Scientist: How can a small protein cover a sheet where greasy side chains sit among hydroxyls and amides, when every polar group it buries must give up water? The target is a DUF1842 domain-containing protein from Neisseriales, and the design is a 75-residue minibinder.

Target: MANTIHITASDNQVILTAYVWGNSYQIADIKSGNSNPVNVTINLKQGQYTGPLSLDGVDTPLSGTYNVYLAPGQYTLVGTGINWGGPQSFAVSLNGAALKTQYSNPEEGVVWASVPTKLQQ

Starting design: EKVILYIEDEYSEEEKEIIRKRAKELAEKIKELLKKEGGDFFINIFYNPNDNLEAIVVTKKGLFSYSYEDLVLNQ

In silico complex, binder last:
Amino acid sequence: MANTIHITASDNQVILTAYVWGNSYQIADIKSGNSNPVNVTINLKQGQYTGPLSLDGVDTPLSGTYNVYLAPGQYTLVGTGINWGGPQSFAVSLNGAALKTQYSNPEEGVVWASVPTKLQQ
Amino acid sequence: EKVILYIEDEYSEEEKEIIRKRAKELAEKIKELLKKEGGDFFINIFYNPNDNLEAIVVTKKGLFSYSYEDLVLNQ
């Protein structure tokens, strides 16, 4: 079954990283602001890794469906949320299931981290 | 600076203590690498399914990855 990631809030920056055997592959680096909607879909396609999806929506709403390529394997997916000040909002799902929160902090900087989540690619 | 660690509940308390010790070693090695850079950093440590400790490190310069095997064992 193909893996699909939805990002529906990123105030301000969400970075998704997949880990296997000490290697890391960024899947997404999404920036947005408090007032700009985010509705991004990522299809994880099997293939040679060619880099992350990188979007900057600070001044423009983000939407769309994108492909990111990742070789078959078992990975650990980790979400990191960064806030530059002000309100915070992070919403990421993998195959329809919201990533669970391990760490949250109302101050700026790294303010959100997901529970490490199994990703079967 | 902040360090977090995720340990799955099925480990025994003895195993969890070993994991905490290894995570501390990994975090200390990462802090040595970063001490000349200054500023705040965030270290997120977790096991992958193959019992390898991984770390995501967030600094002002970006996001970096390290493993216990590479940074502590192999120097």

Colleague: Both shape and chemistry have to match. All the structures and binding changes here are computed predictions, not experimental observations.

Scientist: How does S65->D affect the bound state?

Colleague: It is predicted to be destabilised. S65, on binder strand 4, hydrogen-bonds to target Y19 and S24. Aspartate only grazes Y19, and the binder shifts, suggesting that a carboxylate substitutes poorly for this small hydroxyl.

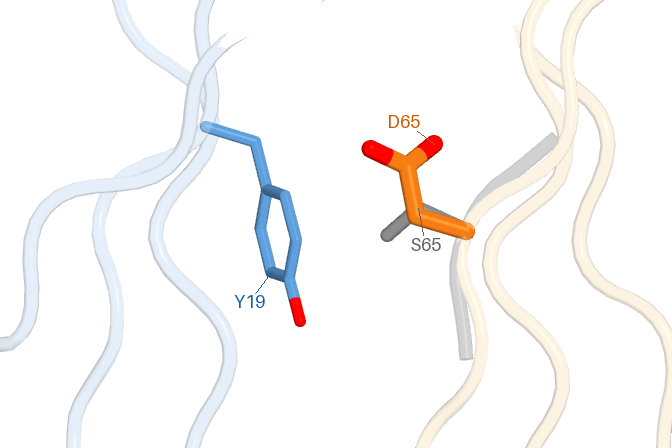
S65->D near target Y19, with the old binder laid onto the new pose, the old side chain gray, the new orange and target residues blue. Dashes in these pictures mark polar contacts in a single prediction; a bond that most other predictions lack is treated as absent in the text.

Scientist: Is the candidate with F42->W and S67->I stronger or weaker than the start?

Colleague: Far weaker, by prediction. F42 on binder strand 2 rests against target Y103 and V110, while binder S67 has no steady contact. The candidate cannot be placed reliably, so neither replacement can be singled out.

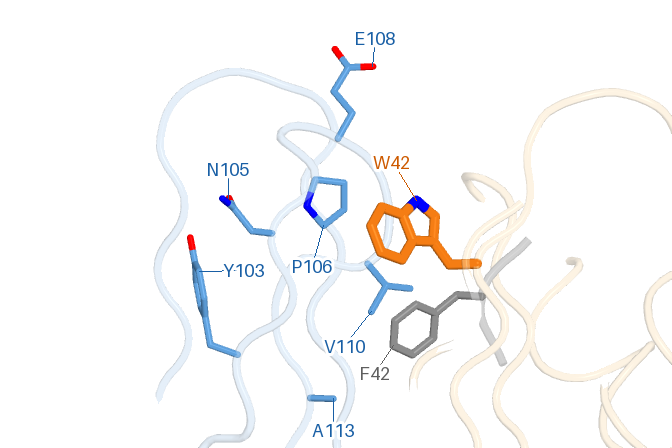
F42->W with target Y103, V110 and A113.

Scientist: Do A55->Y and S65->L increase binding, decrease it or leave it unchanged?

Colleague: They decrease predicted binding. Binder position 55 goes from no steady contact to brushing target Y19. Leucine at 65 meets target T17 and S24 but cannot make serine's hydrogen bonds, a plausible part of the cost.

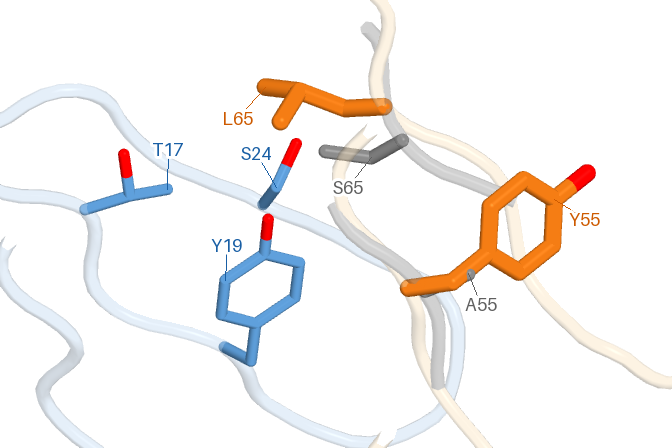
A55->Y and S65->L with target T17, Y19 and S24.

Scientist: Does the I56->E candidate bind more tightly than the start?

Colleague: Yes, far more tightly in the model, and it becomes the best design so far. Isoleucine on binder strand 3 lies against target Y19 and V78. Glutamate still leans on Y19 and hydrogen-bonds to both it and target T80, whose hydroxyls probably compensate the carboxylate for lost water. Binder Y47 also gains a backbone hydrogen bond to target T76.

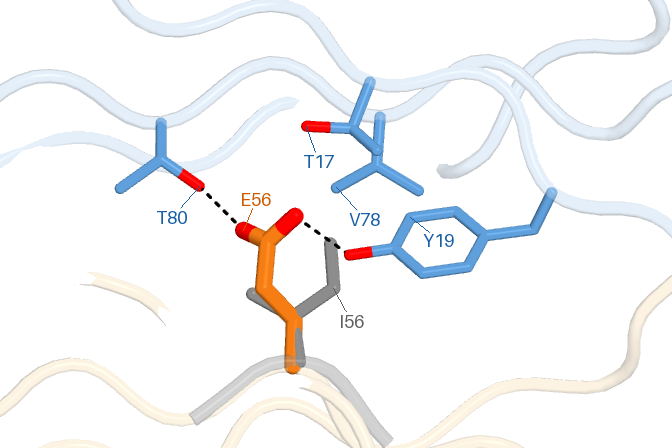
I56->E with target T17, Y19, V78 and T80.

Scientist: From there, what does E56->G do to the bound state?

Colleague: It destabilises the modelled complex. Glycine loses the hydrogen bonds to target Y19 and T80 and scarcely reaches Y19. Its flexibility may also loosen the strand.

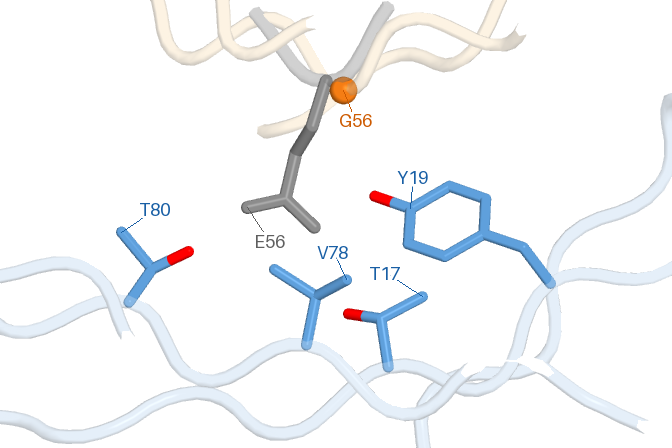
E56->G with target Y19 and T80.

Scientist: Do L5->N and N44->W make a stronger or weaker binder?

Colleague: A much weaker one is predicted. Binder position 5, on strand 1, loses its backbone hydrogen bond to target Q102. Binder N44 makes only glancing contacts, whereas tryptophan covers target V78, A113, S114 and P116. Despite that added packing, either replacement could be responsible.

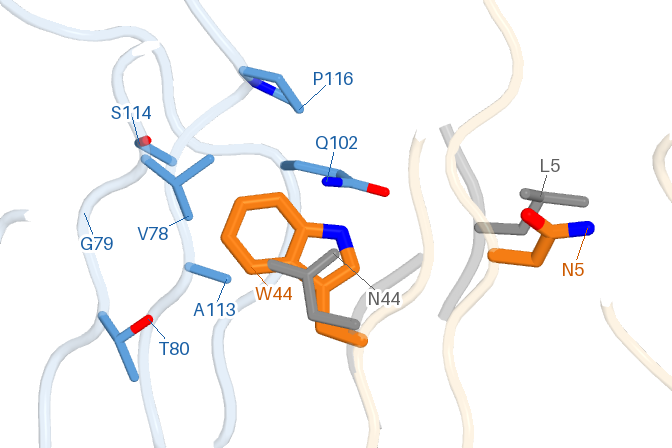
L5->N and N44->W with target V78, Q102, A113 and P116.

Scientist: How would you classify the effect of N48->D on binding?

Colleague: Essentially unchanged, as computed. N48 on binder strand 2 touches target V20 and W21. Aspartate lies against target Y19 and V20 and hydrogen-bonds to the backbone of W21 and G22. The cost of dehydrating a charge may cancel that gain, and the design keeps asparagine.

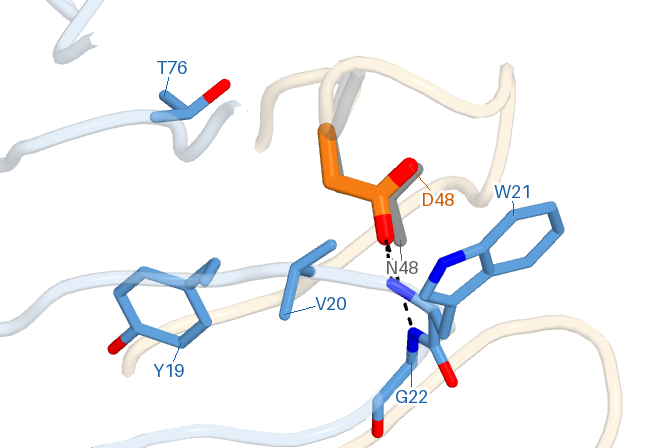
N48->D with target Y19, V20, W21 and G22.

Scientist: With K2->W and L63->V, is binding tighter than in the best design so far?

Colleague: No, it is expected to be far looser. Tryptophan keeps lysine's contact with target Y103, but the shorter valine on binder strand 4 nearly loses target I15. Their separate contributions are unresolved.

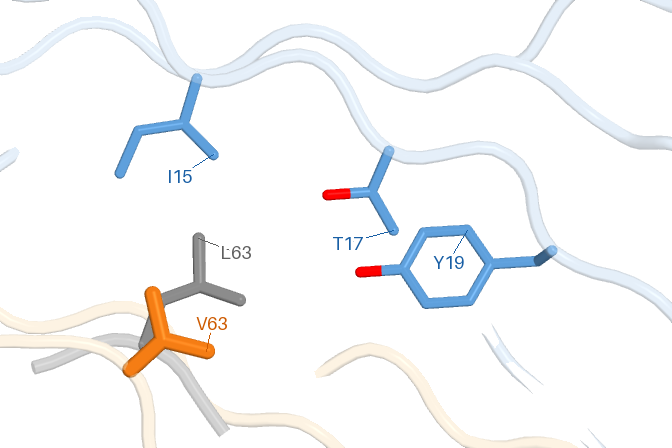
L63->V with target I15, T17 and Y19.

Scientist: What is the impact of K2->F on the bound state?

Colleague: It is greatly destabilised in the prediction. K2 on binder strand 1 lies against target Y103, while the phenylalanine candidate has no dependable placement. An aromatic ring may suit this position less well than a flexible chain, though no contacts show why.

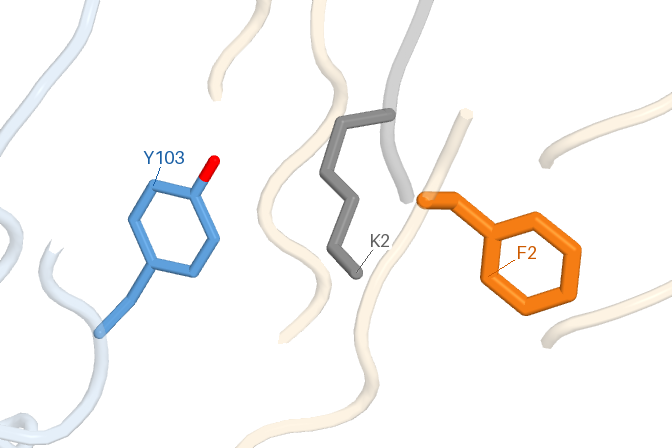
K2->F near target Y103, with the candidate laid onto the earlier pose.

Scientist: Which describes Y6->F with E25->L, stronger or weaker?

Colleague: Far weaker, computationally, with an uncertain pose. Y6 on binder strand 1 contacts target Q102, V115 and P116, while E25 on the binder's helix has no steady target partner. Losing either the hydroxyl or the helix charge could matter.

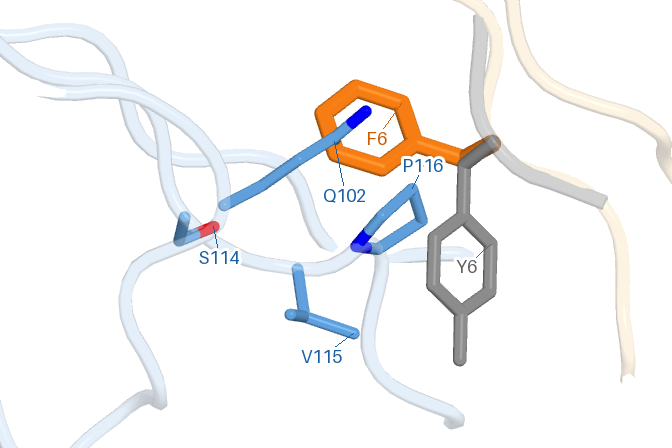
Y6->F near target Q102, V115 and P116, laid onto the earlier pose.

Scientist: Does binding rise, fall or hold with Y6->Q and L63->F?

Colleague: Predicted binding falls sharply. Glutamine removes the ring that meets target Q102, V115 and P116, and phenylalanine enlarges the side chain facing target I15. Without a trustworthy pose, lost packing and crowding are only guesses.

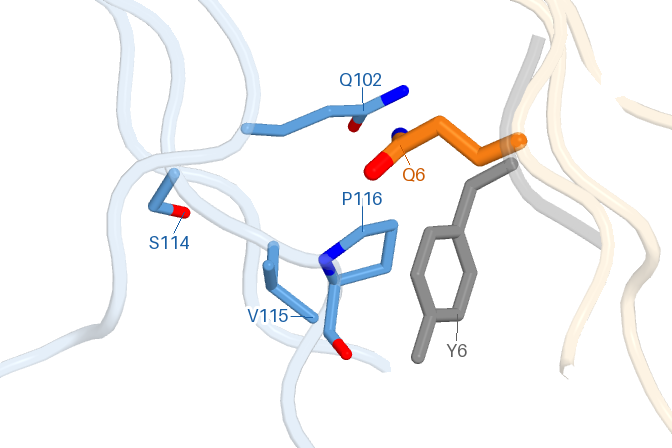
Y6->Q near target Q102, V115 and P116, laid onto the earlier pose.

Scientist: Does the candidate with L5->N and S65->N bind more tightly?

Colleague: No, far less tightly in the model, and in a different pose. Binder position 5 trades its backbone bond to target Q102 for another hydrogen bond there and contact with target P116. Binder position 65 loses its packing against target Y19 and its bond to S24. Both original residues may help align the binder.

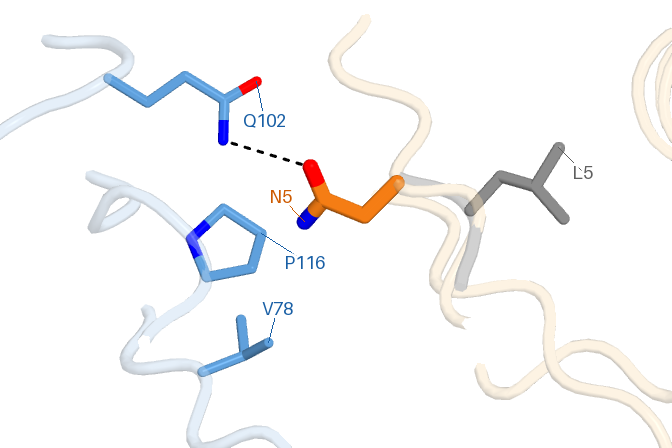
L5->N near target V78, Q102 and P116, with the old binder laid onto the new pose.

Scientist: How do Y47->N and N48->D together affect the bound state?

Colleague: They are predicted to stabilise it, and both are carried forward. Binder position 47 keeps its backbone bond to target T76. Aspartate stays against target V20 and now bonds to the W21 backbone. Since N48->D alone is neutral, Y47->N appears to contribute, by itself or with the aspartate, though its contacts do not explain how.

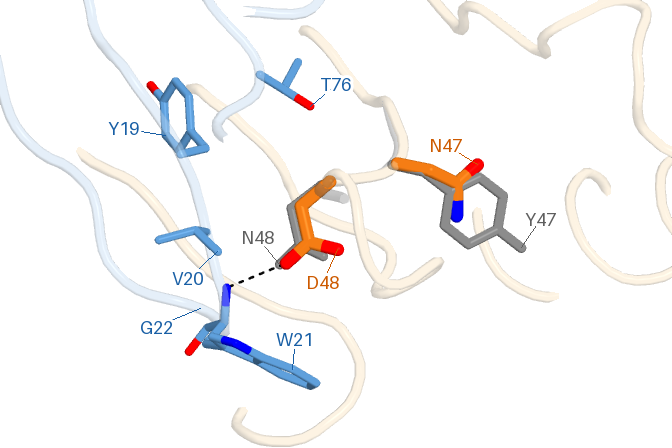
Y47->N and N48->D with target V20, W21 and T76.

Scientist: Is the F41->Y candidate stronger or weaker than that design?

Colleague: Neither; predicted binding is about equal. Neither ring makes steady target contact from this position on binder strand 2, and phenylalanine stays.

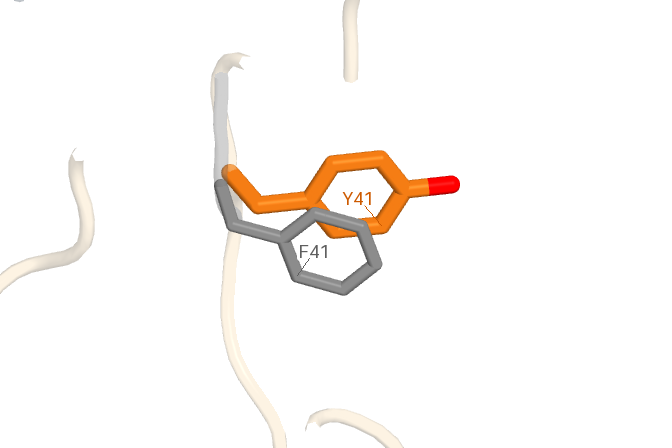
F41->Y, with no target residue close enough to draw.

Scientist: How would you classify D48->L?

Colleague: Computed binding decreases. Leucine touches target Y19, V20 and W21 but gives up aspartate's hydrogen bond to the W21 backbone. That edge of the target seems to prefer a polar neighbour.

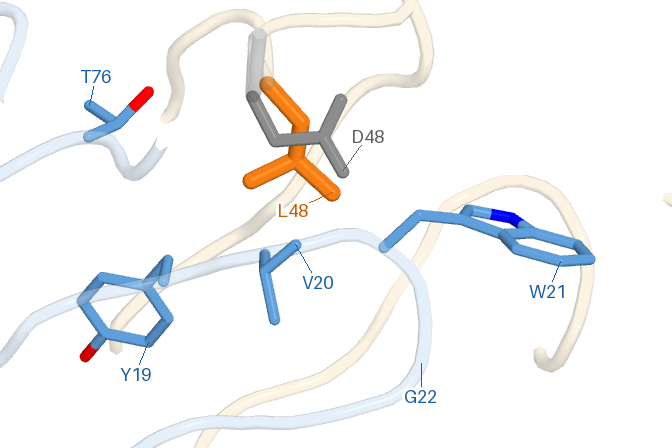
D48->L with target Y19, V20, W21 and G22.

Scientist: Do E1->G and E54->M tighten binding?

Colleague: Yes, by prediction, giving a new best design so far. E54 on binder strand 3 bonds to the backbone of target G22. Methionine instead lies against target Y19 and G22, where a flexible nonpolar chain may be cheaper to bury, and binder D48 picks up a bond to G22. Binder position 1 has no steady contact either way, but its contribution cannot be excluded.

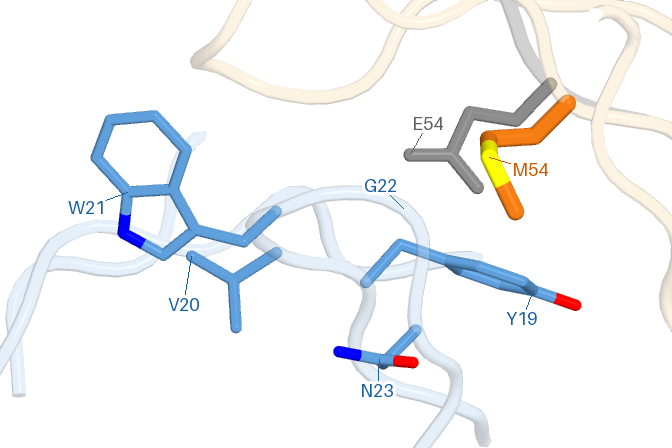
E54->M with target Y19, W21 and G22.

Scientist: What do K2->R and N52->L do to the bound state?

Colleague: It is about unaltered in the model, so neither is kept. Arginine retains the contact with target Y103 and adds a hydrogen bond, while binder position 52 moves from target G22 to W21.

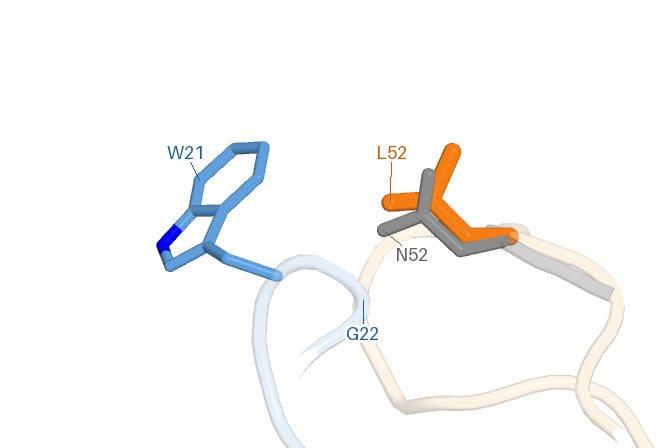
N52->L with target W21 and G22.

Scientist: Is a candidate with K2->L and V58->L stronger or weaker?

Colleague: Neither; it is expected to bind about equally and is not carried forward. Binder position 2 still meets target Y103, suggesting that its charge is dispensable. Position 58 on binder strand 3 exchanges target V110 for I82, one nonpolar partner for another.

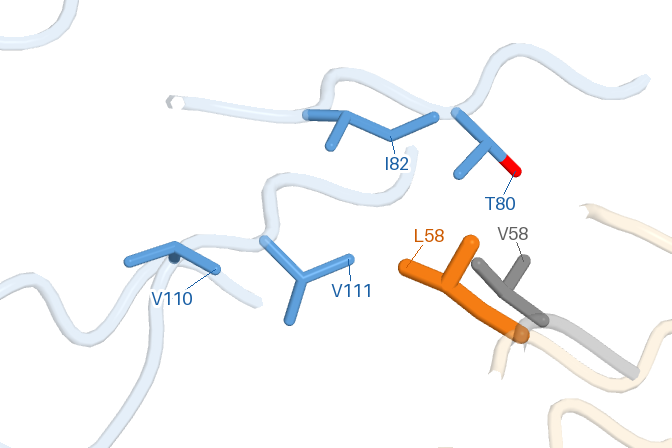
V58->L with target I82 and V110.

Scientist: Does M54->P increase binding, decrease it or leave it unchanged?

Colleague: It greatly decreases predicted binding. Proline hardly reaches target Y19 and G22, which methionine covers. Its ring also restricts the backbone and removes an amide hydrogen, probably distorting the strand.

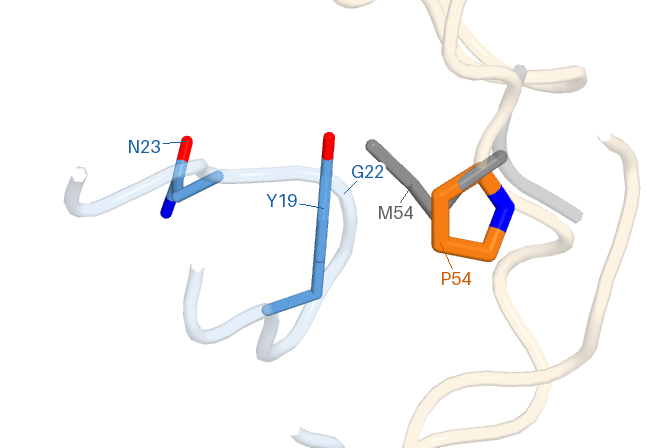
M54->P with target Y19, G22 and N23.

Scientist: Which design ranks best overall?

Colleague: The one carrying E1->G, Y47->N, N48->D, E54->M and I56->E. It is predicted to bind far better than the start, with a confidently modelled interface.

Its sequence: GKVILYIEDEYSEEEKEIIRKRAKELAEKIKELLKKEGGDFFINIFNDPNDNLMAEVVTKKGLFSYSYEDLVLNQ

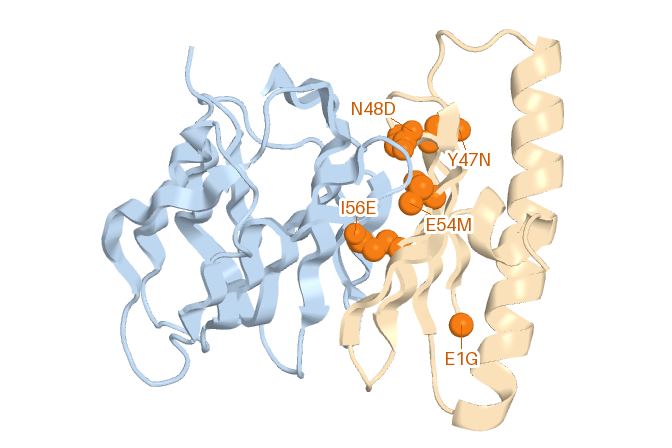
The whole complex, with the target pale blue, the binder pale orange and side chains that differ from the start as orange spheres.

Scientist: What does this target want from a binder?

Colleague: The predictions most clearly favour glutamate at binder position 56, pairing with the hydroxyls of target Y19 and T80. Around it they favour serine at 65, a polar residue at 48 facing the target's W21 and G22 backbone, and methionine at 54, although that arrives only alongside glycine at 1. Asparagine at 47 helps in combination with aspartate at 48.

They also favour retaining binder L5 and Y6 near target Q102, binder F42 against target Y103 and V110, and binder L63 against target I15, though that evidence comes from paired replacements. On the binder, they argue against an aromatic ring at 2, leucine at 48, proline at 54, glycine at 56 and aspartate at 65. Extra contact alone does not ensure better predicted binding; each side chain has to suit the groups it covers.